# An antibody Fv against a Chloroflexota DUF503 protein

A phenylalanine just beyond the end of a helix marked this site on the target, a DUF503 domain-containing protein from unclassified Chloroflexota. It lay in a loop near two helical stretches, one bearing arginine and lysine and the other glutamates. All structures were predicted, and the binding outcomes were computed from their interfaces, not measured.

Target sequence, possibly a single domain of the protein: MALCYIEIKIDLPFAQNLKDKRSILTSISSRISKKYNVSIAEIDFNDVWKSAKLGMAIVAQNGRIFDSMIECITVYIETTFPEIRVSIIHKEIL

Starting antibody Fv: VH: EVKLVESGGGLVKPGGSLKLSCAASGFDFDDYPMSWVRQTPEKRLEWVVSIYVLGRIYYLDSVKGRFTVSRDNARNILYLQMTSLRSEDTAMYFCARIEVYRSKRALVMDVWGAGTSVTVSS VL: DVLMTQTPLSLPVSLGDQASISCRSSQTLLDDNWRKTLDWFLQKPGQSPKLLIYKISNRASGVPDRFSGSGSGTDFTLKISRVEAEDLGVYYCFQASLGKSTFGGGTKLEIK

In silico complex, binder last:
């Protein structure tokens, strides 16, 4: 059994205020959780409406799938929400 | 089964307005970007507009300010509100779903409707 | 804005021939950030366009292996190794983008 934790930075250049940012992040998080078995939370930049940092945790029987899952999730975010920019800034396998 | 059905086309005078509809079924409509594409009488295809899931919209320059795309995710309908119509807007209008082929990192208009005809003529 | 130039405009063939259709872009395509790539569509008479090839060389579901796409940079080619009657129609290349997108002018594949 393996656990992967990643931190993703998201840039929201079109966000107009904090309420707008929270609505966007809720939509993003809910759509990711609907499609992938991951736990997601905003972990930094709570006061900044053009940026967010999300923490995501993934559990699997075998750690060999984590790179492909991360790629799938990243591509899903980039293609479903092309208005945002996403980058992985931390990855840790436990 | 994925299905797209356009409606609302017709004959309209220059300067007039028309609202096209595209009814979608067989997929989770609100998760997909959508496009309008038109085909002129000369059989040229022109991409007109795409609308993305978070609301970003890209228009063909010649229709910007005259055409407005919108979607009703509760009813699974894509709209194209056309105003200030010109003779060069005469075309068959198709709606298309943009699908994701993740293994190839590709966004693709994979399903098209049969189209609805718009004629702008005096 | 990307201009797509497609040649020839008309391509008369006999059944069983090889066919080759060219598409040239005014800008380099293939963008790792999903910004620009190239697709091919086939429109048979009386039908809407159907996806044939996406991202230069990938066949859409159900497309026979006699269709192949290739190219890079600004120069792209669709080849049909043995033309069959169901292949007749108009072929369009398409610069696919996360923003503004552009079709080529079309190539009519028809019987001599």
């Amino acid at each position: 059994m393996a656990l992967c934790y990643i931190e993703i930075k998201i840039d929201l250049p079109f966000a107009q205020n904090l309420k707008d940012k929270r609505s966007i992040l809720t939509s993003i998080s809910s759509r990711i959780s609907k499609k992938y078995n991951v736990s997601i939370a905003e972990i930094d930049f709570n006061d900044v409406w053009k940026s967010a940092k999300l923490g995501m945790a993934i559990v699997a029987q075998n750690g060999r799938i984590f790179d492909s899952m991360i790629e799938c999730i990243t591509v899903y975010i980039e293609t479903t929400f092309p208005e945002i920019r996403v980058s992985i800034i931390h990855k840790e396998i436990l | 089964e994925v299905k797209l059905v356009e409606s609302g086309g017709g004959l309209v005078k220059p300067g007039g307005s028309l609202k096209l509809s595209c009814a979608a079924s067989g997929f989770d409509f609100d998760d997909y970007p959508m496009s309008w594409v038109r085909q002129t009488p000369e059989k040229r295809l022109e991409w007109v507009v795409s609308i993305y899931v978070l609301g970003r919209i890209y228009y063909l320059d010649s229709v910007k300010g005259r055409f407005t795309v919108s979607r009703d995710n509760a009813r699974n309908i894509l709209y194209l509100q056309m105003t200030s119509l010109r003779s060069e807007d005469t075309a068959m209008y198709f709606c298309a779903r943009i699908e994701v082929y993740r293994s190839k990192r590709a966004l693709v208009m994979d399903v098209w409707g049969a189209g609805t005809s718009v004629t702008v003529s005096s | 804005d990307v201009l797509m130039t497609q040649t020839p405009l008309s391509l008369p063939v006999s059944l069983g021939d090889q066919a080759s259709i060219s598409c040239r872009s005014s800008q380099t395509l293939l963008d790792d950030n999903w910004r620009k790539t190239l697709d091919w569509f086939l429109q048979k008479p009386g039908q809407s366009p159907k996806l044939l090839i996406y991202k230069i060389s990938n066949r859409a579901s159900g497309v026979p292996d006699r269709f192949s796409g290739s190219g890079s940079g600004t120069d792209f080619t669709l080849k049909i190794s043995r033309v069959e009657a169901e292949d007749l129609g108009v072929y369009y290349c398409f610069q696919a983008s996360l923003g503004k997108s552009t079709f080529g002018g079309g190539t009519k594949l028809e019987i001599k």

Residues were numbered sequentially along each chain, without an antibody numbering scheme. Antibody residues are marked heavy or light. Each mutant was built on and compared with the reference, the best design up to that point.

## CDR-H2, CDR-H3 and the target Phe81 loop

In a word, the prediction for heavy p.Leu54Phe + p.Arg105Lys was worse. Heavy Leu54 had rested on target Phe81, while heavy Arg105 had formed salt bridges with target Glu71 and Glu78 and touched Val75. The mutant could not be placed reliably on the target, and the pair alone did not show which replacement was responsible.

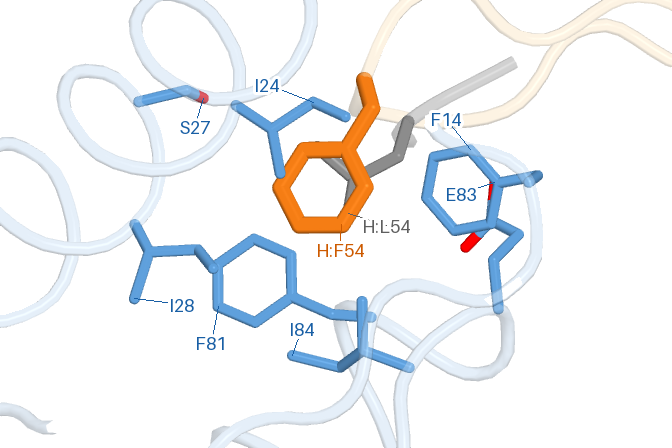
Heavy p.Leu54Phe near target Phe81, Ile24 and Ile28, with the old side chain gray, the new one orange and target residues blue. In every panel, a dashed line is a polar contact in that particular model; the text counts only contacts that most of the models share.

When heavy p.Leu54Phe was introduced alone, binding was predicted to weaken. Again no dependable complex emerged, so this replacement was enough to do harm. Both side chains are hydrophobic, but a rigid ring may not have fitted where the smaller leucine met target Phe81.

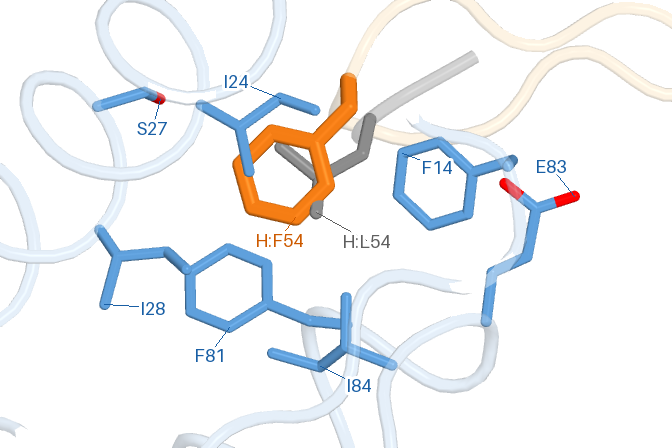
Heavy p.Leu54Phe among target Phe14, Ile24, Ile28 and Phe81.

Heavy p.Tyr52Met probably left the antibody binding about as tightly, according to the prediction. The tyrosine had lain against target Pro82, whereas the methionine met neighboring Glu83. One contact apparently made up for the other, and the reference was retained.

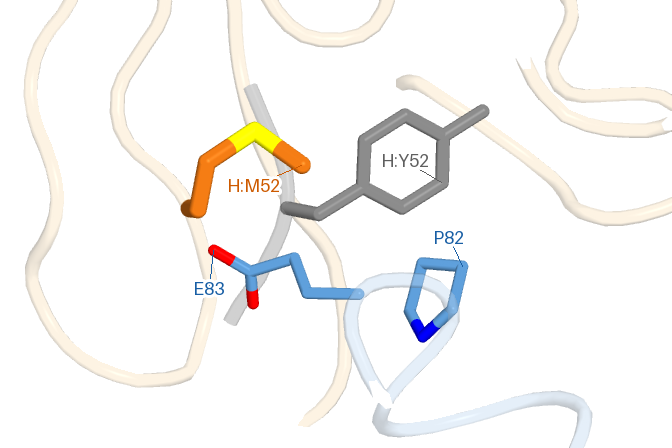
Heavy p.Tyr52Met beside target Pro82 and Glu83.

The heavy p.Leu107Ile mutant's predicted engagement with the target intensified greatly. This CDR-H3 residue exchanged target Thr79 for Pro82, and heavy Tyr52 gained contact with target Glu83. Isoleucine branches closer to the backbone than leucine, which may have seated the loop better against the nonpolar proline ring. This mutant became the reference.

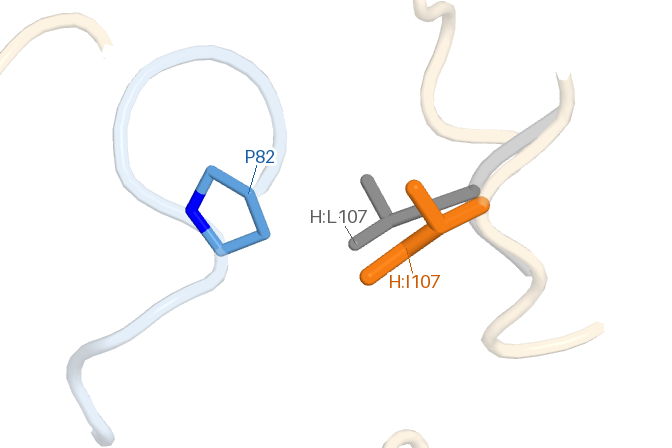
Heavy p.Leu107Ile at target Pro82, with the old binder laid onto the new pose.

For heavy p.Tyr52Lys + p.Arg56Thr, the computed verdict was far worse. Heavy Lys52 kept the contact with target Glu83 but lost Pro82. Heavy Thr56 hydrogen-bonded to target Glu83, whereas the arginine had leaned on Phe14.

Elsewhere, heavy Asp28 switched its salt bridge from target Lys35 to Lys34, and heavy Asp31 lost its bonds to target Lys35 and Tyr76. New contacts from heavy Arg102 to target Tyr76 and from heavy Arg105 to target Glu78 did not compensate. The pair seemed to have shifted the wider interface.

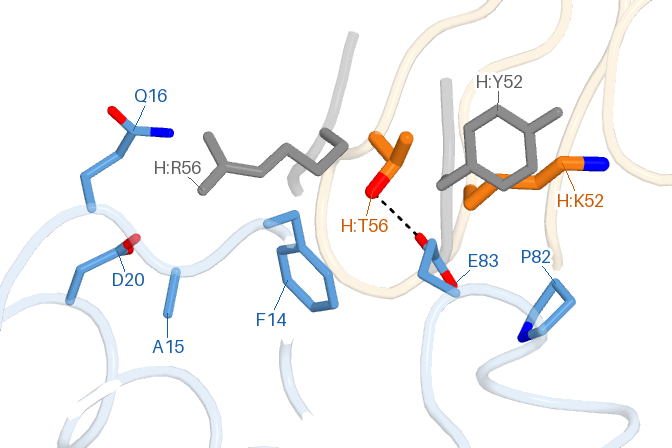
Heavy p.Tyr52Lys + p.Arg56Thr near target Phe14, Asp20, Pro82 and Glu83.

With heavy p.Val53Leu + p.Arg56Trp introduced, predicted binding weakened sharply. Heavy Val53 had nestled against target Arg31, Thr80 and Phe81, and heavy Arg56 against target Phe14. The mutant's position on the target was uncertain. Added bulk in CDR-H2 or loss of the positive charge could have been the cause.

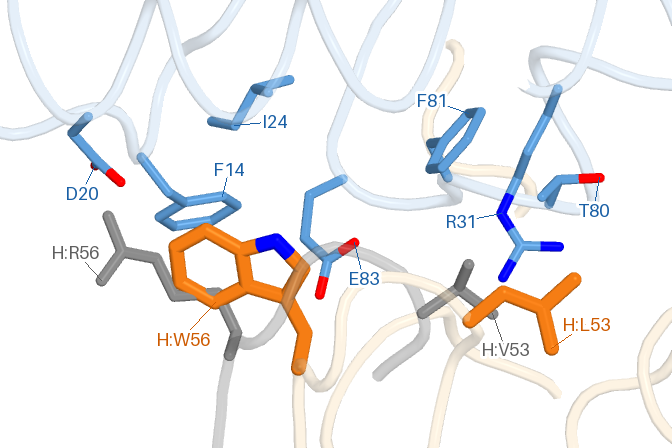
Heavy p.Val53Leu + p.Arg56Trp near target Phe14, Arg31, Thr80 and Phe81.

## CDR-H1, CDR-H2 and the basic helix

Heavy p.Asp30Asn + p.Leu54Phe probably left the antibody binding far less tightly in the model. In the reference, heavy Asp30 made a backbone hydrogen bond with target Arg31, and heavy Leu54 sat against target Ile24, Ile28 and Phe81. No trustworthy complex was obtained. The result was consistent with phenylalanine crowding that hydrophobic patch, leaving the asparagine's effect unknown.

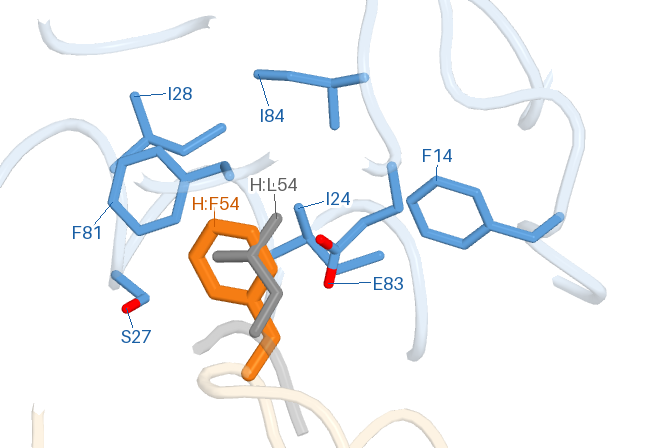
Heavy p.Leu54Phe facing target Ile24, Ile28 and Phe81.

The heavy p.Asp31Tyr + p.Leu54Pro mutant's predicted engagement faded markedly, with no well-defined binding position. Heavy Asp31 had formed salt bridges with target Arg31 and Lys35, hydrogen-bonded to Tyr76 and touched Thr80. Tyrosine removed the charge suited to this basic surface, while proline shortened the hydrophobic side chain at heavy 54 and constrained the backbone. Either could have been damaging.

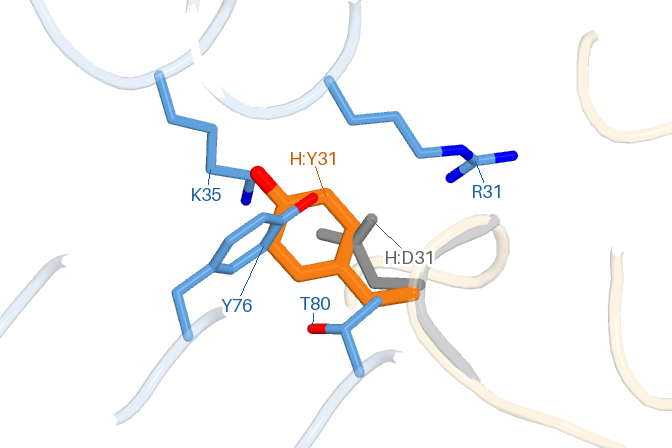
Heavy p.Asp31Tyr near target Arg31, Lys35, Tyr76 and Thr80, with the mutant laid onto the earlier design's pose.

Put briefly, heavy p.Asp28Tyr was predicted to be far worse. The aspartate's salt bridge with target Lys35 gave way to a glancing contact, although light Leu98 newly reached target Glu83. This single replacement suggested that the lysine needed an acidic partner.

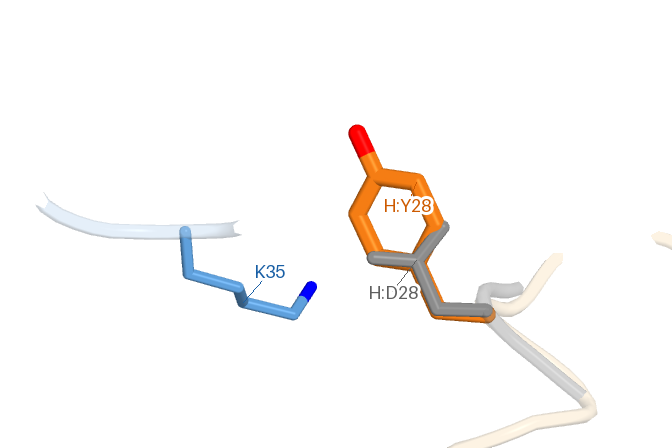
Heavy p.Asp28Tyr next to target Lys35.

## The acidic and basic helices

When heavy p.Arg102Val was introduced, binding was expected to weaken. This CDR-H3 arginine had formed salt bridges with target Glu71 and Glu78 while lying along Val75. The valine touched target Glu78 and Thr79, but it lacked the reach and charge to pair with the glutamates, which plausibly explained the loss.

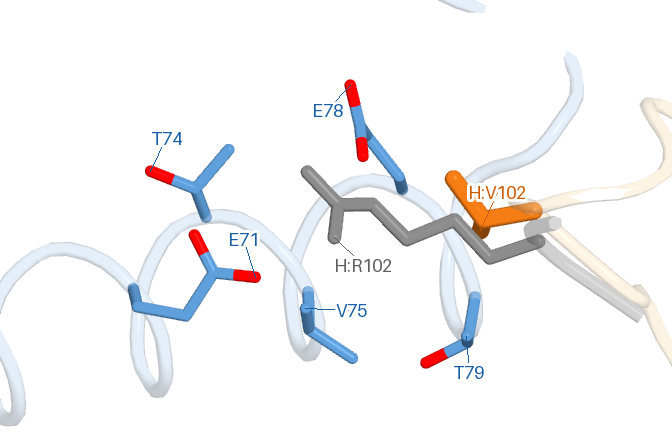
Heavy p.Arg102Val facing target Glu71, Val75, Glu78 and Thr79.

Heavy p.Arg56Tyr + p.Arg102Thr probably left the modelled antibody binding much less tightly. Heavy Tyr56 kept the contact with target Phe14 and added Glu83. Heavy Thr102 still touched target Val75 and Glu78, but the salt bridges were gone. Contact without charge seemed insufficient, although the two replacements could not be separated.

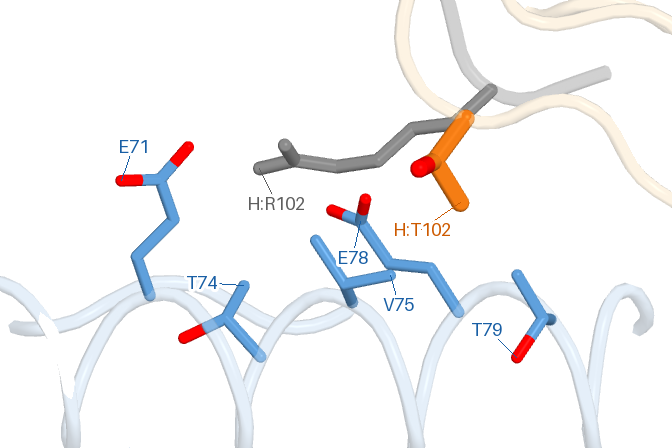
Heavy p.Arg102Thr facing target Glu71, Val75 and Glu78.

The heavy p.Asp30Pro mutant's engagement likely faded, by prediction. The backbone hydrogen bond with target Arg31 survived and light Leu98 gained target Glu83, so the contacts did not explain the decline. A stiffer CDR-H1 or less negative charge near the basic helix may have contributed.

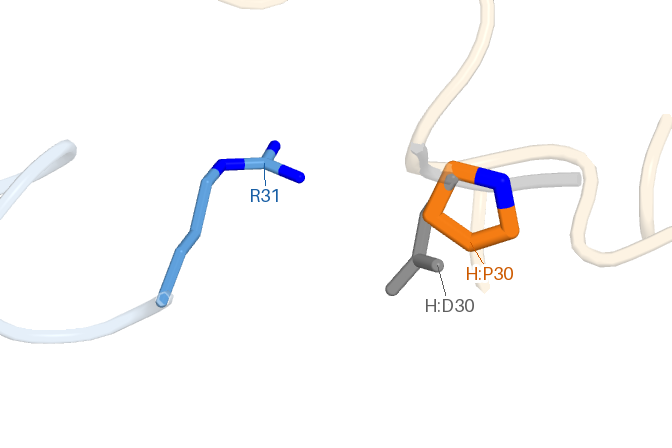
Heavy p.Asp30Pro beside target Arg31.

## The light chain and the heavy loops

Summed up in a word, the prediction for light p.Arg35Asn + p.Lys100Val was better. Neither position, in CDR-L1 and CDR-L3 respectively, touched the target consistently before or after. The pair removed two positive charges, and any effect was presumably indirect. Both replacements were carried into the reference.

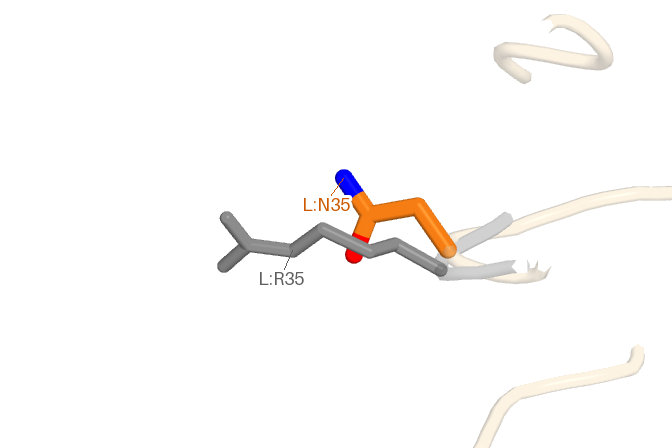
Light p.Arg35Asn, with no target residue close enough to be drawn.

When heavy p.Asp30Asn + p.Leu54Phe was introduced into this reference, predicted binding weakened severely. Heavy Asp30 had retained its backbone bond with target Arg31, and heavy Leu54 had touched target Ile28 and Phe81. The mutant again lacked a credible binding position, so the altered light chain had not made room for this pair.

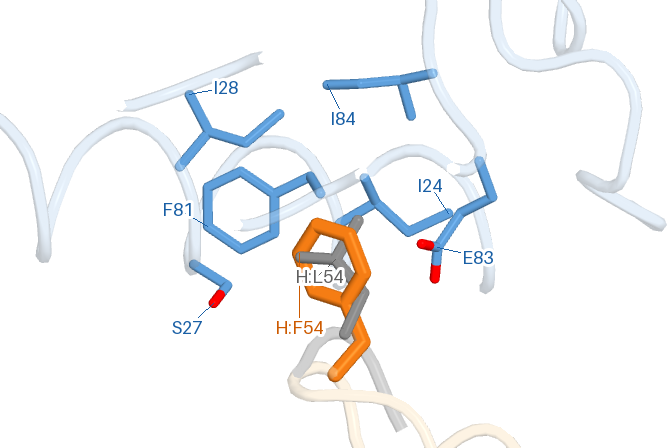
Heavy p.Leu54Phe near target Ile28, Phe81 and Ile84.

Heavy p.Tyr58His + p.Arg102Tyr probably left the antibody binding far less tightly, as computed. Heavy Tyr58 had only grazed target Glu83, and the histidine made no lasting contact. Heavy Tyr102 lay across target Val75, Glu78 and Thr79 and hydrogen-bonded to Glu78, while heavy Leu54 gained target Phe14. As with valine and threonine at heavy 102, the salt bridges disappeared. That was the likelier cause, though the histidine was not tested alone.

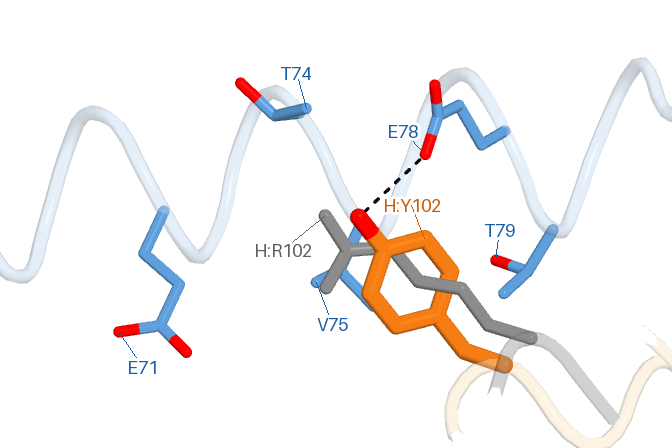
Heavy p.Arg102Tyr along target Glu71, Val75, Glu78 and Thr79.

The heavy p.Glu99Lys + p.Lys104Thr mutant's predicted engagement intensified. Neither CDR-H3 position had a persistent target partner in either design, so direct contacts offered no explanation. The redistributed charge may have influenced the loop's shape. Both replacements entered the reference.

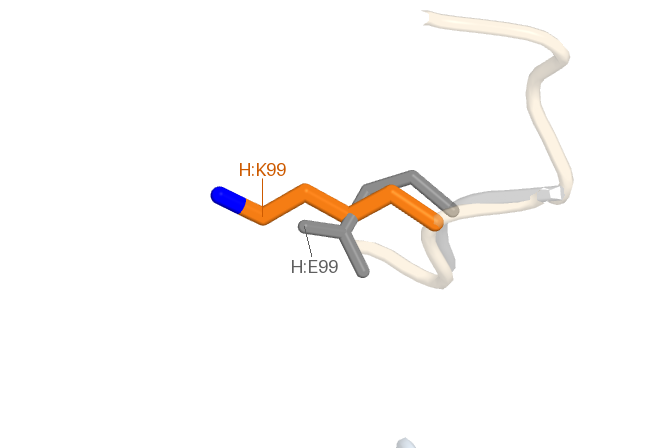
Heavy p.Glu99Lys, with no target residue near enough to be shown.

In a word, heavy p.Val53Leu + light p.Asn33Lys was predicted to be better. Heavy Leu53 kept target Arg31 and Phe81 but gave up Thr80. Light Lys33 preserved the backbone hydrogen bond with target Arg85 and also lay against Pro13 and Phe14, a nonpolar surface suited to its long aliphatic stem.

Heavy Leu54 and Arg56 gained backbone hydrogen bonds with target Glu83, and heavy Leu54 reached target Ile84. Heavy Asp31 lost target Thr80, and light Leu98 lost target Glu83. The pair was kept, though neither replacement could be credited alone. Leucine's acceptance here suggested that heavy Trp56 had caused the earlier decline, although the background had since changed.

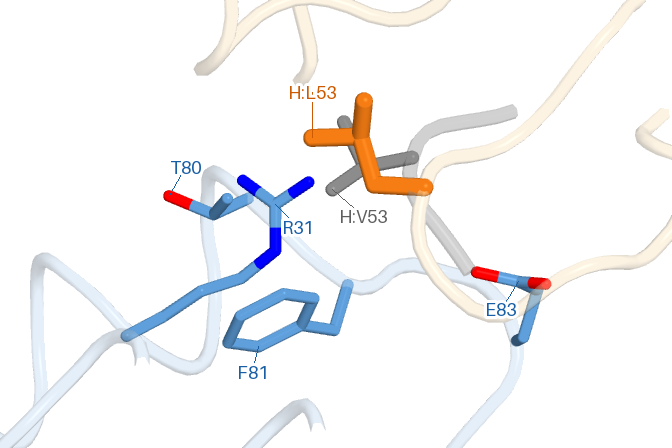
Heavy p.Val53Leu against target Arg31, Thr80, Phe81 and Glu83.

## The whole interface

That last mutant was the best overall, with a confidently modelled interface and far better predicted binding than the start. It carried heavy p.Val53Leu + p.Glu99Lys + p.Lys104Thr + p.Leu107Ile and light p.Asn33Lys + p.Arg35Asn + p.Lys100Val.

Final antibody Fv: VH: EVKLVESGGGLVKPGGSLKLSCAASGFDFDDYPMSWVRQTPEKRLEWVVSIYLLGRIYYLDSVKGRFTVSRDNARNILYLQMTSLRSEDTAMYFCARIKVYRSTRAIVMDVWGAGTSVTVSS VL: DVLMTQTPLSLPVSLGDQASISCRSSQTLLDDKWNKTLDWFLQKPGQSPKLLIYKISNRASGVPDRFSGSGSGTDFTLKISRVEAEDLGVYYCFQASLGVSTFGGGTKLEIK

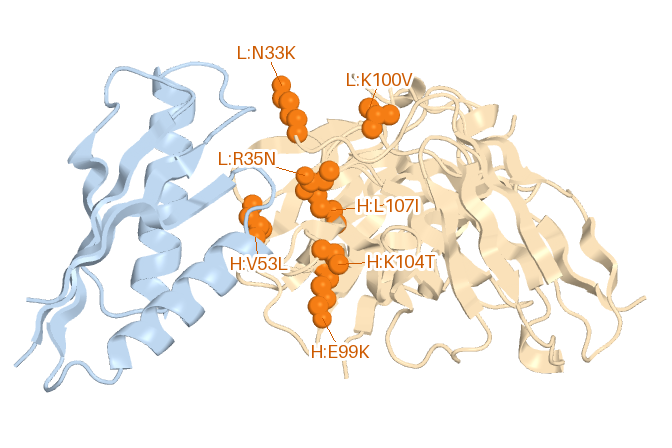
The final complex, with the target pale blue, the binder pale orange and side chains that differ from the start as orange spheres.

The predictions favored aliphatic side chains around target Phe81 and Pro82: leucine at heavy 54, also reaching target Ile24, Ile28 and Ile84, valine or leucine at heavy 53, and isoleucine at heavy 107. Heavy 52 accepted tyrosine or methionine in the starting background. In the final model, light Lys33, Trp34 and Leu98 covered target Phe14, and light Asn35 hydrogen-bonded to target Arg85.

Around this center, the predictions favored complementary charges. Aspartates at heavy 28, 30 and 31 faced target Arg31 and Lys35, and arginine at heavy 102 faced target Glu71 and Glu78. Heavy Arg56 ultimately paired with target Asp20, although its replacements were only tested in combination.

The changes to avoid, on these predictions, were phenylalanine at heavy 54, proline at heavy 30, and neutral side chains at heavy 28 or 102, even when they still touched the target.